# Nanobody mutations at the interface with ribosomal protein bS6m

The target is small ribosomal subunit protein bS6m from jawed vertebrates (Gnathostomata).

Target sequence: MPRYELALIVKAMQRPDTAAALRRTIEALMERGAVVRNLENLGEKNLPFRIFKHNQRHSRGGYFLVDFEAPPTLIPSMLDYLGRDIDVVRPTILKRQPVRTTAEECAGMGQPDYEAKFQSKRK

Starting nanobody, numbered sequentially rather than by an antibody scheme: EVQLVESGGGVVQPGGSLRLSCAASGFTISDYVMSWVRQAPGKGPEWVSSILDLYGITLYADSVKGRFTISRDNSKNTLYLQMNSLRPEDTALYYCAKELMGYGDIDYSSQGTLVTVSS

Co-folded model of the target and the binder:
């Protein structure tokens, strides 16, 4: 299954409420057939811009990274679900890059990118 | 050299429409999360809309959903914002931005184009 990265901004809340929002997010992913590989708490931060969602303007939020595998057909439904969650400020899902060697990735070089350059990209 | 050059701002009456353009050079816009951000006089910047690198999925702030449409033309490497049913509270400097990681982490932004909605 393709691998994705959910860049999740959750509204600033007390720890138990934040944990509940994350639990709902992980459960919703798994219910749709995703395999969750990792969850990282990147901390509460000032947003670089205000976000008006769910009848509030948010200037801070909790930043979380969810690493998961899922069929591509589930991505729109997951974003629609998260957009309706009152505690979710902005969900963004990115296609995760293939695994690379660590040193060359820091230098900006990776083997899969060379092969893609020799072929037409089709999706 | 990365550049983002926007255009299409102006003065319009309430209920009117405008289309903003953002021409990009130095990178391919379909490879990144691209966003429109606005800043009203005396206020901080506020997110308007994004189009994802993933399938061209679009996201909107609740204040503009149903009225604004973000799109892109990959052949022209240009991002658009179609603004309909404009209200006085939409008056702001509008700029486009390239996000680095999709967390609102702006890598590059344009200088901005002024949109004024008044009678």
């Amino acid at each position: 299954m393709p691998r994705y990265e959910l860049a999740l901004i959750v509204k600033a809340m007390q720890r138990p409420d934040t944990a509940a929002a994350l639990r709902r997010t992980i459960e919703a992913l798994m219910e749709r057939g995703a395999v969750v590989r990792n969850l990282e708490n990147l901390g509460e931060k000032n947003l670089p811009f205000r976000i008006f969602k769910h009848n509030q303007r948010h200037s801070r939020g909790g930043y979380f990274l969810v690493d998961f595998e899922a069929p591509p057909t589930l991505i729109p439904s997951m974003l629609d679900y998260l957009g309706r969650d009152i505690d979710v400020v902005r969900p963004t899902i990115l296609k995760r890059q293939p695994v690379r060697t660590t040193a060359e990735e820091c230098a900006g070089m990776g083997q899969p990118d060379y092969e893609a350059k020799f072929q037409s990209k089709r999706k | 050299e990365v550049q983002l050059v926007e255009s299409g701002g102006g003065v319009v009456q309430p209920g009117g429409s405008l289309r903003l353009s953002c021409a990009a050079s130095g990178f391919t816009i379909s490879d990144y999360v691209m966003s429109w951000v606005r800043q009203a006089p005396g206020k901080g910047p506020e997110w308007v809309s994004s189009i994802l690198d993933l399938y061209g999925i679009t996201l909107y702030a609740d204040s503009v959903k149903g009225r604004f449409t973000i799109s892109r033309d990959n052949s022209k490497n240009t991002l658009y914002l179609q603004m309909n049913s404009l209200r006085p509270e939409d008056t702001a400097l509008y700029y486009c931005a390239k996000e680095l990681m999709g967390y609102g982490d702006i890598d590059y932004s344009s200088q901005g184009t002024l949109v004024t909605v008044s009678s």

All structures and binding effects here are computed predictions, and none has been measured.

## CDR1 and CDR3 around target R90

The first candidate, V33F, scores below the starting design, which remains the incumbent, or best design so far. Binder V33, at the end of CDR1, only grazes T92 and L94 on a target strand. Phenylalanine rests against target R90 and T92, and binder D105 picks up a contact with target F118, but the hydrogen bond from binder S50 to target R90 disappears. The ring may disturb the arginine's polar surroundings at a cost that the added packing cannot repay.

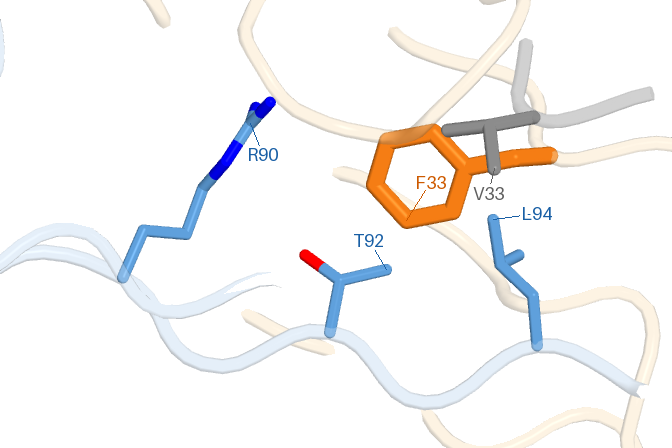
V33F beside target R90, T92 and L94, with the old side chain in gray, the new one in orange and target residues in blue. Only one of the repeated predictions is pictured each time, with dashes for its possible hydrogen bonds; only those that persist from model to model count as bonds in the text.

With G102S, predicted binding is weaker than the incumbent's. Binder G102 lies in CDR3 and hydrogen bonds through its backbone to target R90 and T92. Serine loses those bonds and merely brushes target E5 and L94. Glycine fits tight spaces and adopts backbone angles that other residues find costly, so a side chain here probably keeps the loop from presenting its backbone to the strand.

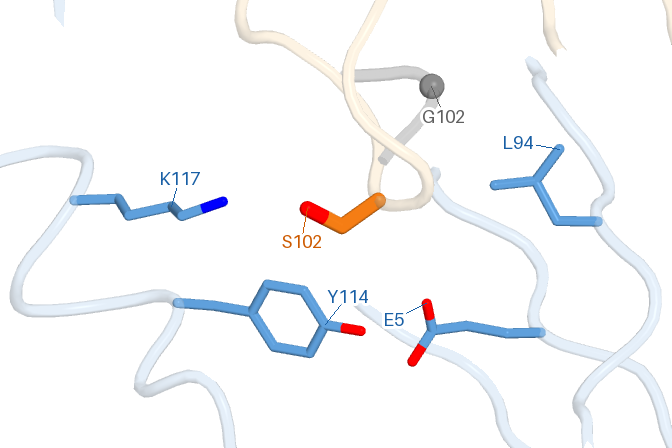
G102S with target E5, L94, Y114 and K117, the old binder overlaid on the new pose.

The candidate S35R scores far below the incumbent. Binder S35, just past CDR1, makes only glancing contact with target R90. The arginine variant has no reliable predicted placement, so there are no new contacts to interpret. One plausible cause is that a long, positively charged side chain is crowded into a small space next to another positive charge.

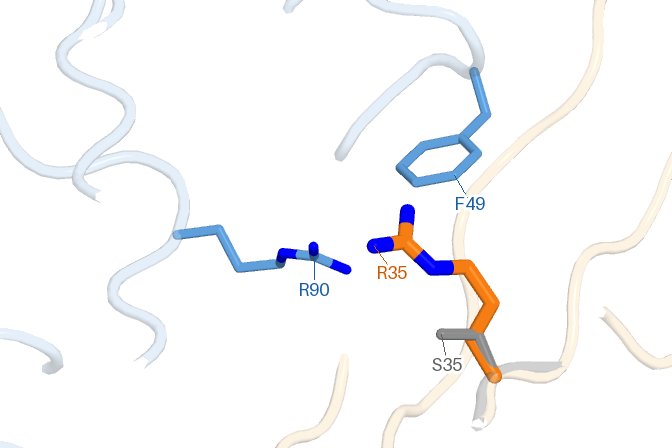
S35R overlaid on the earlier design's pose, with target F49 and R90.

## CDR2 and CDR3 against the target's strands

The mutation L54V scores above the incumbent and is carried forward. In CDR2, binder L54 lies against target Y4 and I93, both in strands, and I75 in a helix. Valine keeps these partners and adds target L94 and K95. A shorter side chain can therefore touch more of the target, perhaps because its compact, branched shape lets the loop settle closer to the strand.

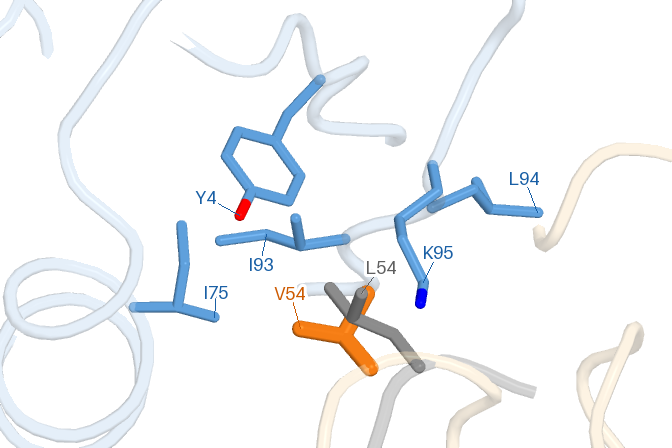
L54V among target Y4, I75, I93, L94 and K95.

Predicted binding is stronger with Y103F, so the incumbent now carries both L54V and Y103F. Binder Y103 in CDR3 contacts target A7, L42, Y63 and F64 and hydrogen bonds to the backbone of F64. Phenylalanine gives up that bond but keeps the packing and extends it to target L8, I9 and L65. Elsewhere, the backbone hydrogen bond from binder G44 to target R50 is lost. The patch around the ring is largely nonpolar, and removing the hydroxyl likely lets the ring seat well enough to outweigh both losses.

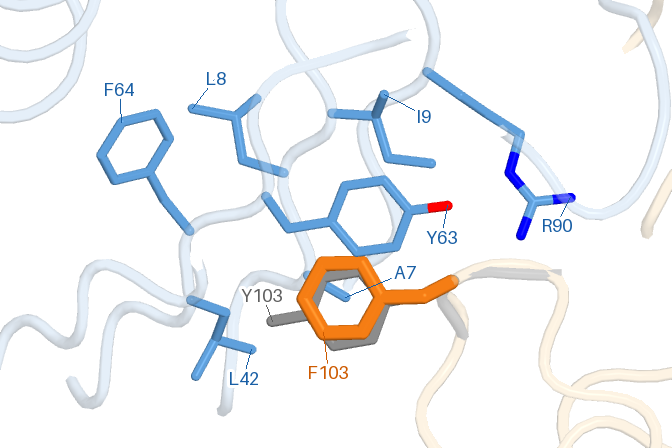
Y103F with target A7, L8, I9, L42, Y63, F64 and R90.

Next comes L52Y, which scores far below the incumbent. Binder L52 in CDR2 sits against target T92 and I93. Tyrosine keeps T92, trades I93 for target L79 and forms a hydrogen bond to the backbone of target P91. Meanwhile, binder G102 loses its backbone bond to target R90. The larger ring may make room for itself at the expense of CDR3, a reminder to look beyond the mutated residue when judging a new hydrogen bond.

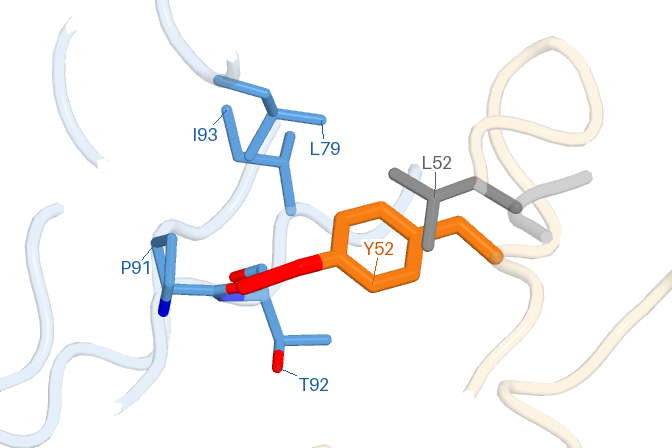
L52Y beside target L79, P91, T92 and I93.

## The surface near target F49, R90 and L94

For G104R, predicted binding is far weaker than the incumbent's. Binder G104 in CDR3 lies at the edge of contact with target P48, F49 and R90. With arginine in its place, the binder cannot be positioned on the target with confidence. Added bulk, lost backbone freedom and repulsion from target R90 are all possible causes, but no contacts are available to tell them apart.

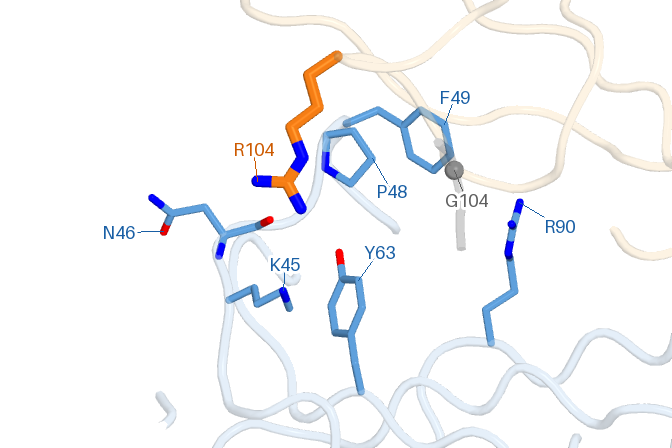
G104R overlaid on the earlier design's pose, with target K45, N46, P48, F49, Y63 and R90.

At the same position, G104W scores far below the incumbent. Where glycine hardly meets the target, tryptophan presses against target I9, P48, F49, I51, V89 and R90. However, binder W47 loses its backbone hydrogen bond with target R50, binder E46 its salt bridge with target R57, and binder V33 its contact with target T92. The indole seems to act as a wedge. Since charged and neutral side chains both fare badly here, size or the loss of glycine's flexibility is a likelier shared cause than charge.

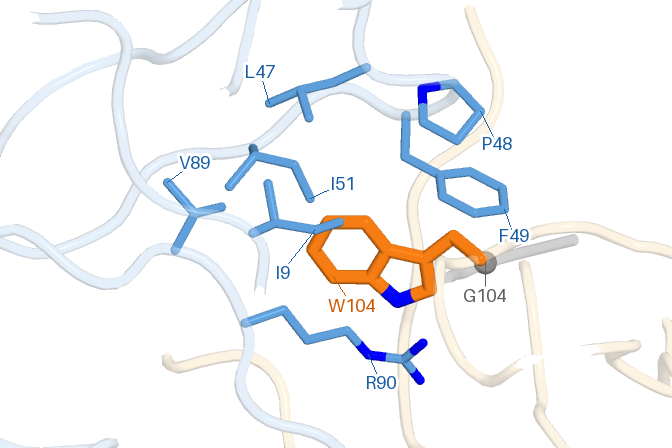
G104W among target I9, L47, P48, F49, I51, V89 and R90.

The candidate M101H scores about level with the incumbent and is not kept. Binder M101, also in CDR3, only skims target A7 and L94, and histidine does the same. This side chain appears to contribute little to the interface, even though it is next to the sensitive binder G102.

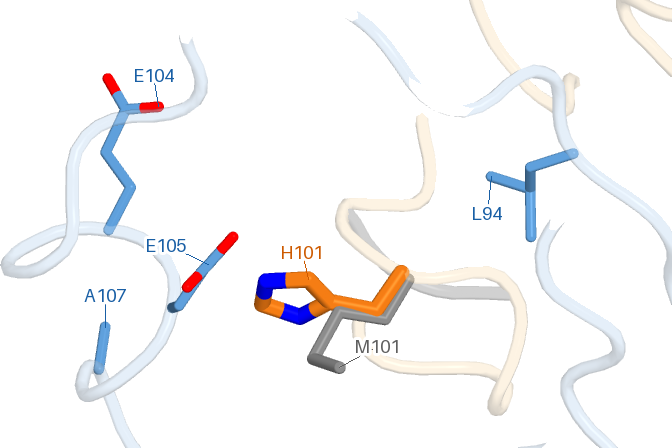
M101H with target L94, E104, E105 and A107, the old binder overlaid on the new pose.

Tried again, now alongside L54V and Y103F, S35R scores far below the incumbent. Binder S35 still just reaches target R90, and the arginine variant again yields no dependable model of the complex. The mutations in CDR2 and CDR3 evidently do not help this site accept arginine.

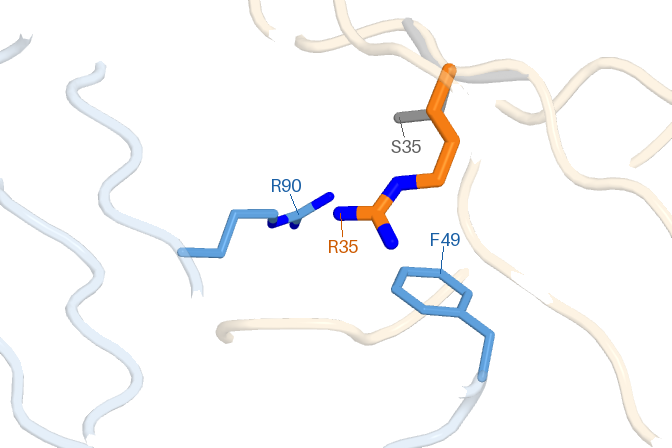
S35R in the binder carrying L54V and Y103F, overlaid on the earlier design's pose beside target F49 and R90.

Predicted binding with G102L is far weaker than the incumbent's. Leucine finds a nonpolar partner in target L65, but the backbone bonds from binder position 102 to target R90 and T92 are gone, and binder V33 no longer rests on target L94. Serine loses the same bonds. That both a small polar residue and a larger hydrophobic one do so suggests that the loop needs glycine here.

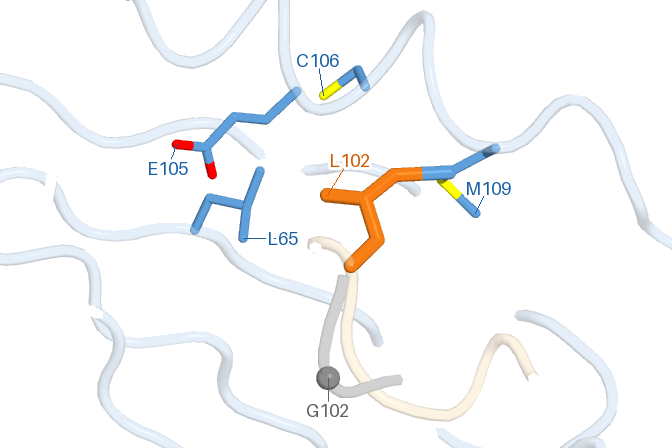
G102L with target L65, E105, C106 and M109, the old binder overlaid on the new pose.

## CDR2 beside target K95

The mutation D53Q leaves predicted binding essentially unchanged, and the incumbent stays. Binder D53 hydrogen bonds to the backbone of target K95. Glutamine also bonds to that backbone and adds packing against the lysine. Neither the negative charge nor the extra contact seems to matter much.

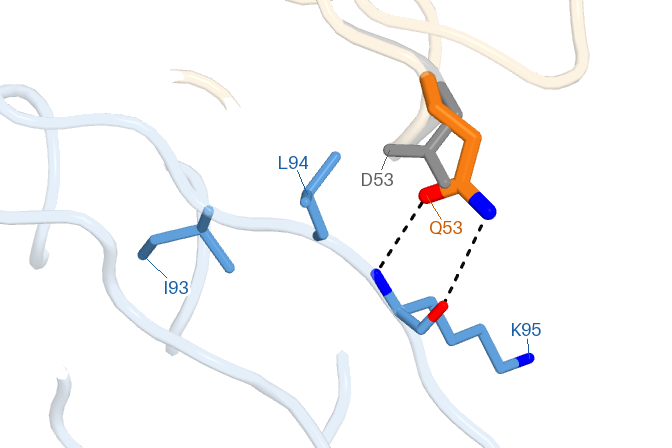
D53Q beside target I93, L94 and K95.

Removing the side chain with D53G gives a candidate that scores on a par with the incumbent, so aspartate is retained. Glycine loses the bond to target K95 and has no lasting contact of its own, while binder V33 loses its contact with target T92. Read together with D53Q, this suggests that the hydrogen bond is dispensable, perhaps because water can satisfy the same groups.

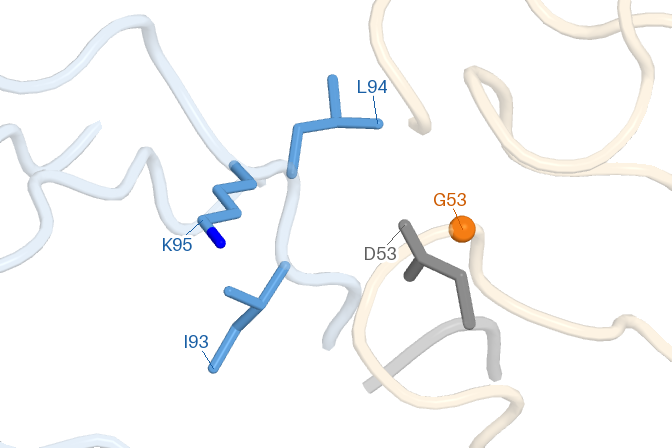
D53G beside target I93, L94 and K95.

## CDR1, CDR2 and the target helix

With I29L, predicted binding is about the same, and the incumbent is unchanged. Neither isoleucine nor leucine at this CDR1 position stays in contact with the target. The binder shifts on the target, and its Y55 gains a contact with P76 in the target helix. A residue outside the interface can thus alter the modelled geometry without a clear gain or loss.

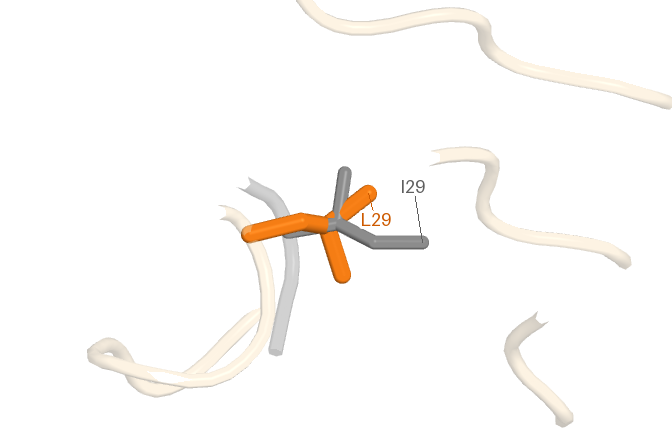
I29L in the binder, with no target residue near enough to be drawn.

The candidate V33A scores roughly even with the incumbent and is set aside. In the incumbent, binder V33 lies against target T92 and L94, whereas alanine keeps only L94. New contacts between binder D53 and target K95, and between binder Y55 and target P76, may compensate. Considered with V33F, the position appears to tolerate a smaller side chain more readily than a large ring.

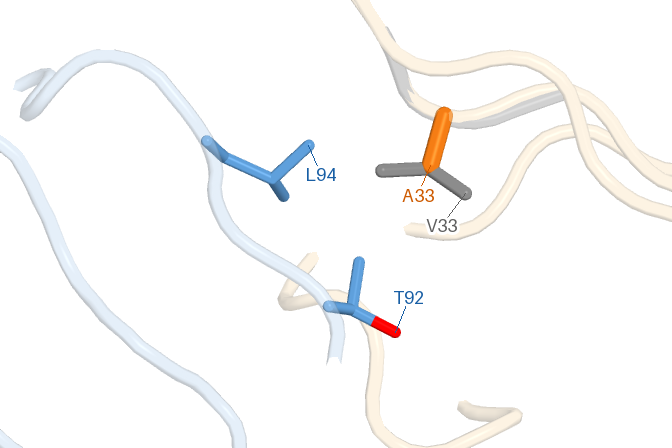
V33A with target T92 and L94, the old binder overlaid on the new pose.

The mutation I57L scores above the incumbent and is adopted. In the incumbent, binder I57 in CDR2 meets P76 and L79 on the target helix. Leucine holds both and also reaches target I75, which isoleucine touches in the starting design. The two side chains have the same size and similar hydrophobicity, so the gain probably comes from shape: branching farther from the backbone may let leucine cover this whole stretch of helix at once.

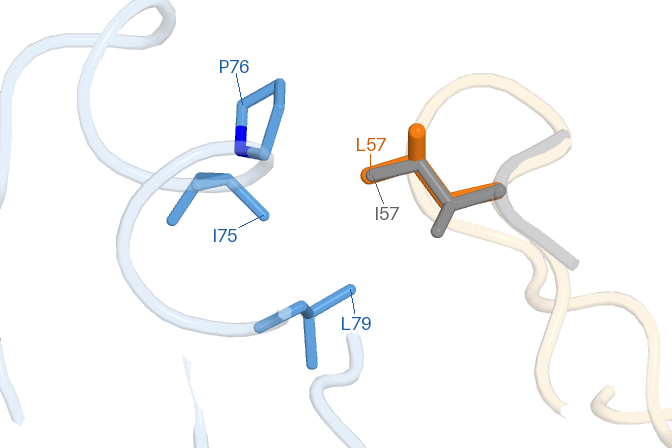
I57L against target I75, P76 and L79.

## The whole interface

The best design overall carries L54V, Y103F and I57L. It scores far above the starting nanobody, and its interface is predicted with confidence.

Final sequence: EVQLVESGGGVVQPGGSLRLSCAASGFTISDYVMSWVRQAPGKGPEWVSSILDVYGLTLYADSVKGRFTISRDNSKNTLYLQMNSLRPEDTALYYCAKELMGFGDIDYSSQGTLVTVSS

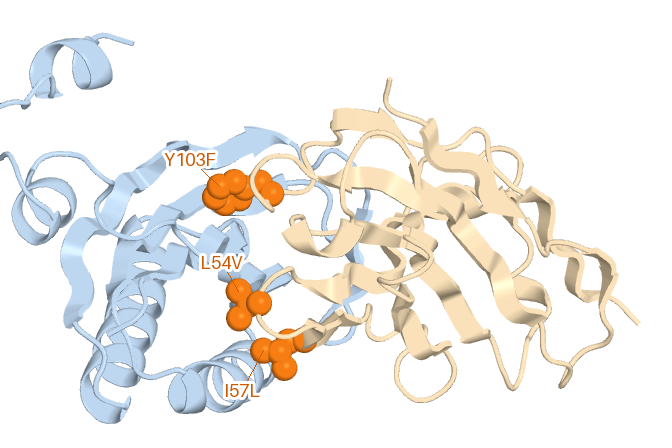
The final complex, with the target in pale blue, the binder in pale orange and the side chains from L54V, I57L and Y103F as orange spheres.

The predictions favor closely fitting hydrophobic side chains at three binder positions. Phenylalanine is preferred to tyrosine at 103, against the target patch of A7, L8, I9, L42 and Y63 to L65. Valine is preferred to leucine at 54, among target Y4, I75 and I93 to K95. Leucine is preferred to isoleucine at 57, along the target helix.

They also favor preserving the arrangement around target R90, which forms a salt bridge with binder E99 and hydrogen bonds with binder S50 and the backbone of G102. Nearby, binder V37, P45, W47 and I106 surround target F49, and the backbones of binder P45 and W47 pair with that of target R50. Binder D62 forms a salt bridge with target K53, and binder Y55 hydrogen bonds to target Y4. Apart from G102, these residues are not mutated here, so their importance is inferred from modelled contacts alone.

Binder positions 29, 53 and 101 accept the substitutions tried with little predicted effect. Elsewhere, the predictions favor glycine at 102 and 104, a small side chain at 33, serine over arginine at 35, and leucine over tyrosine at 52. Above all, they favor avoiding extra bulk near target R90 and T92, even when the larger side chain makes new contacts of its own.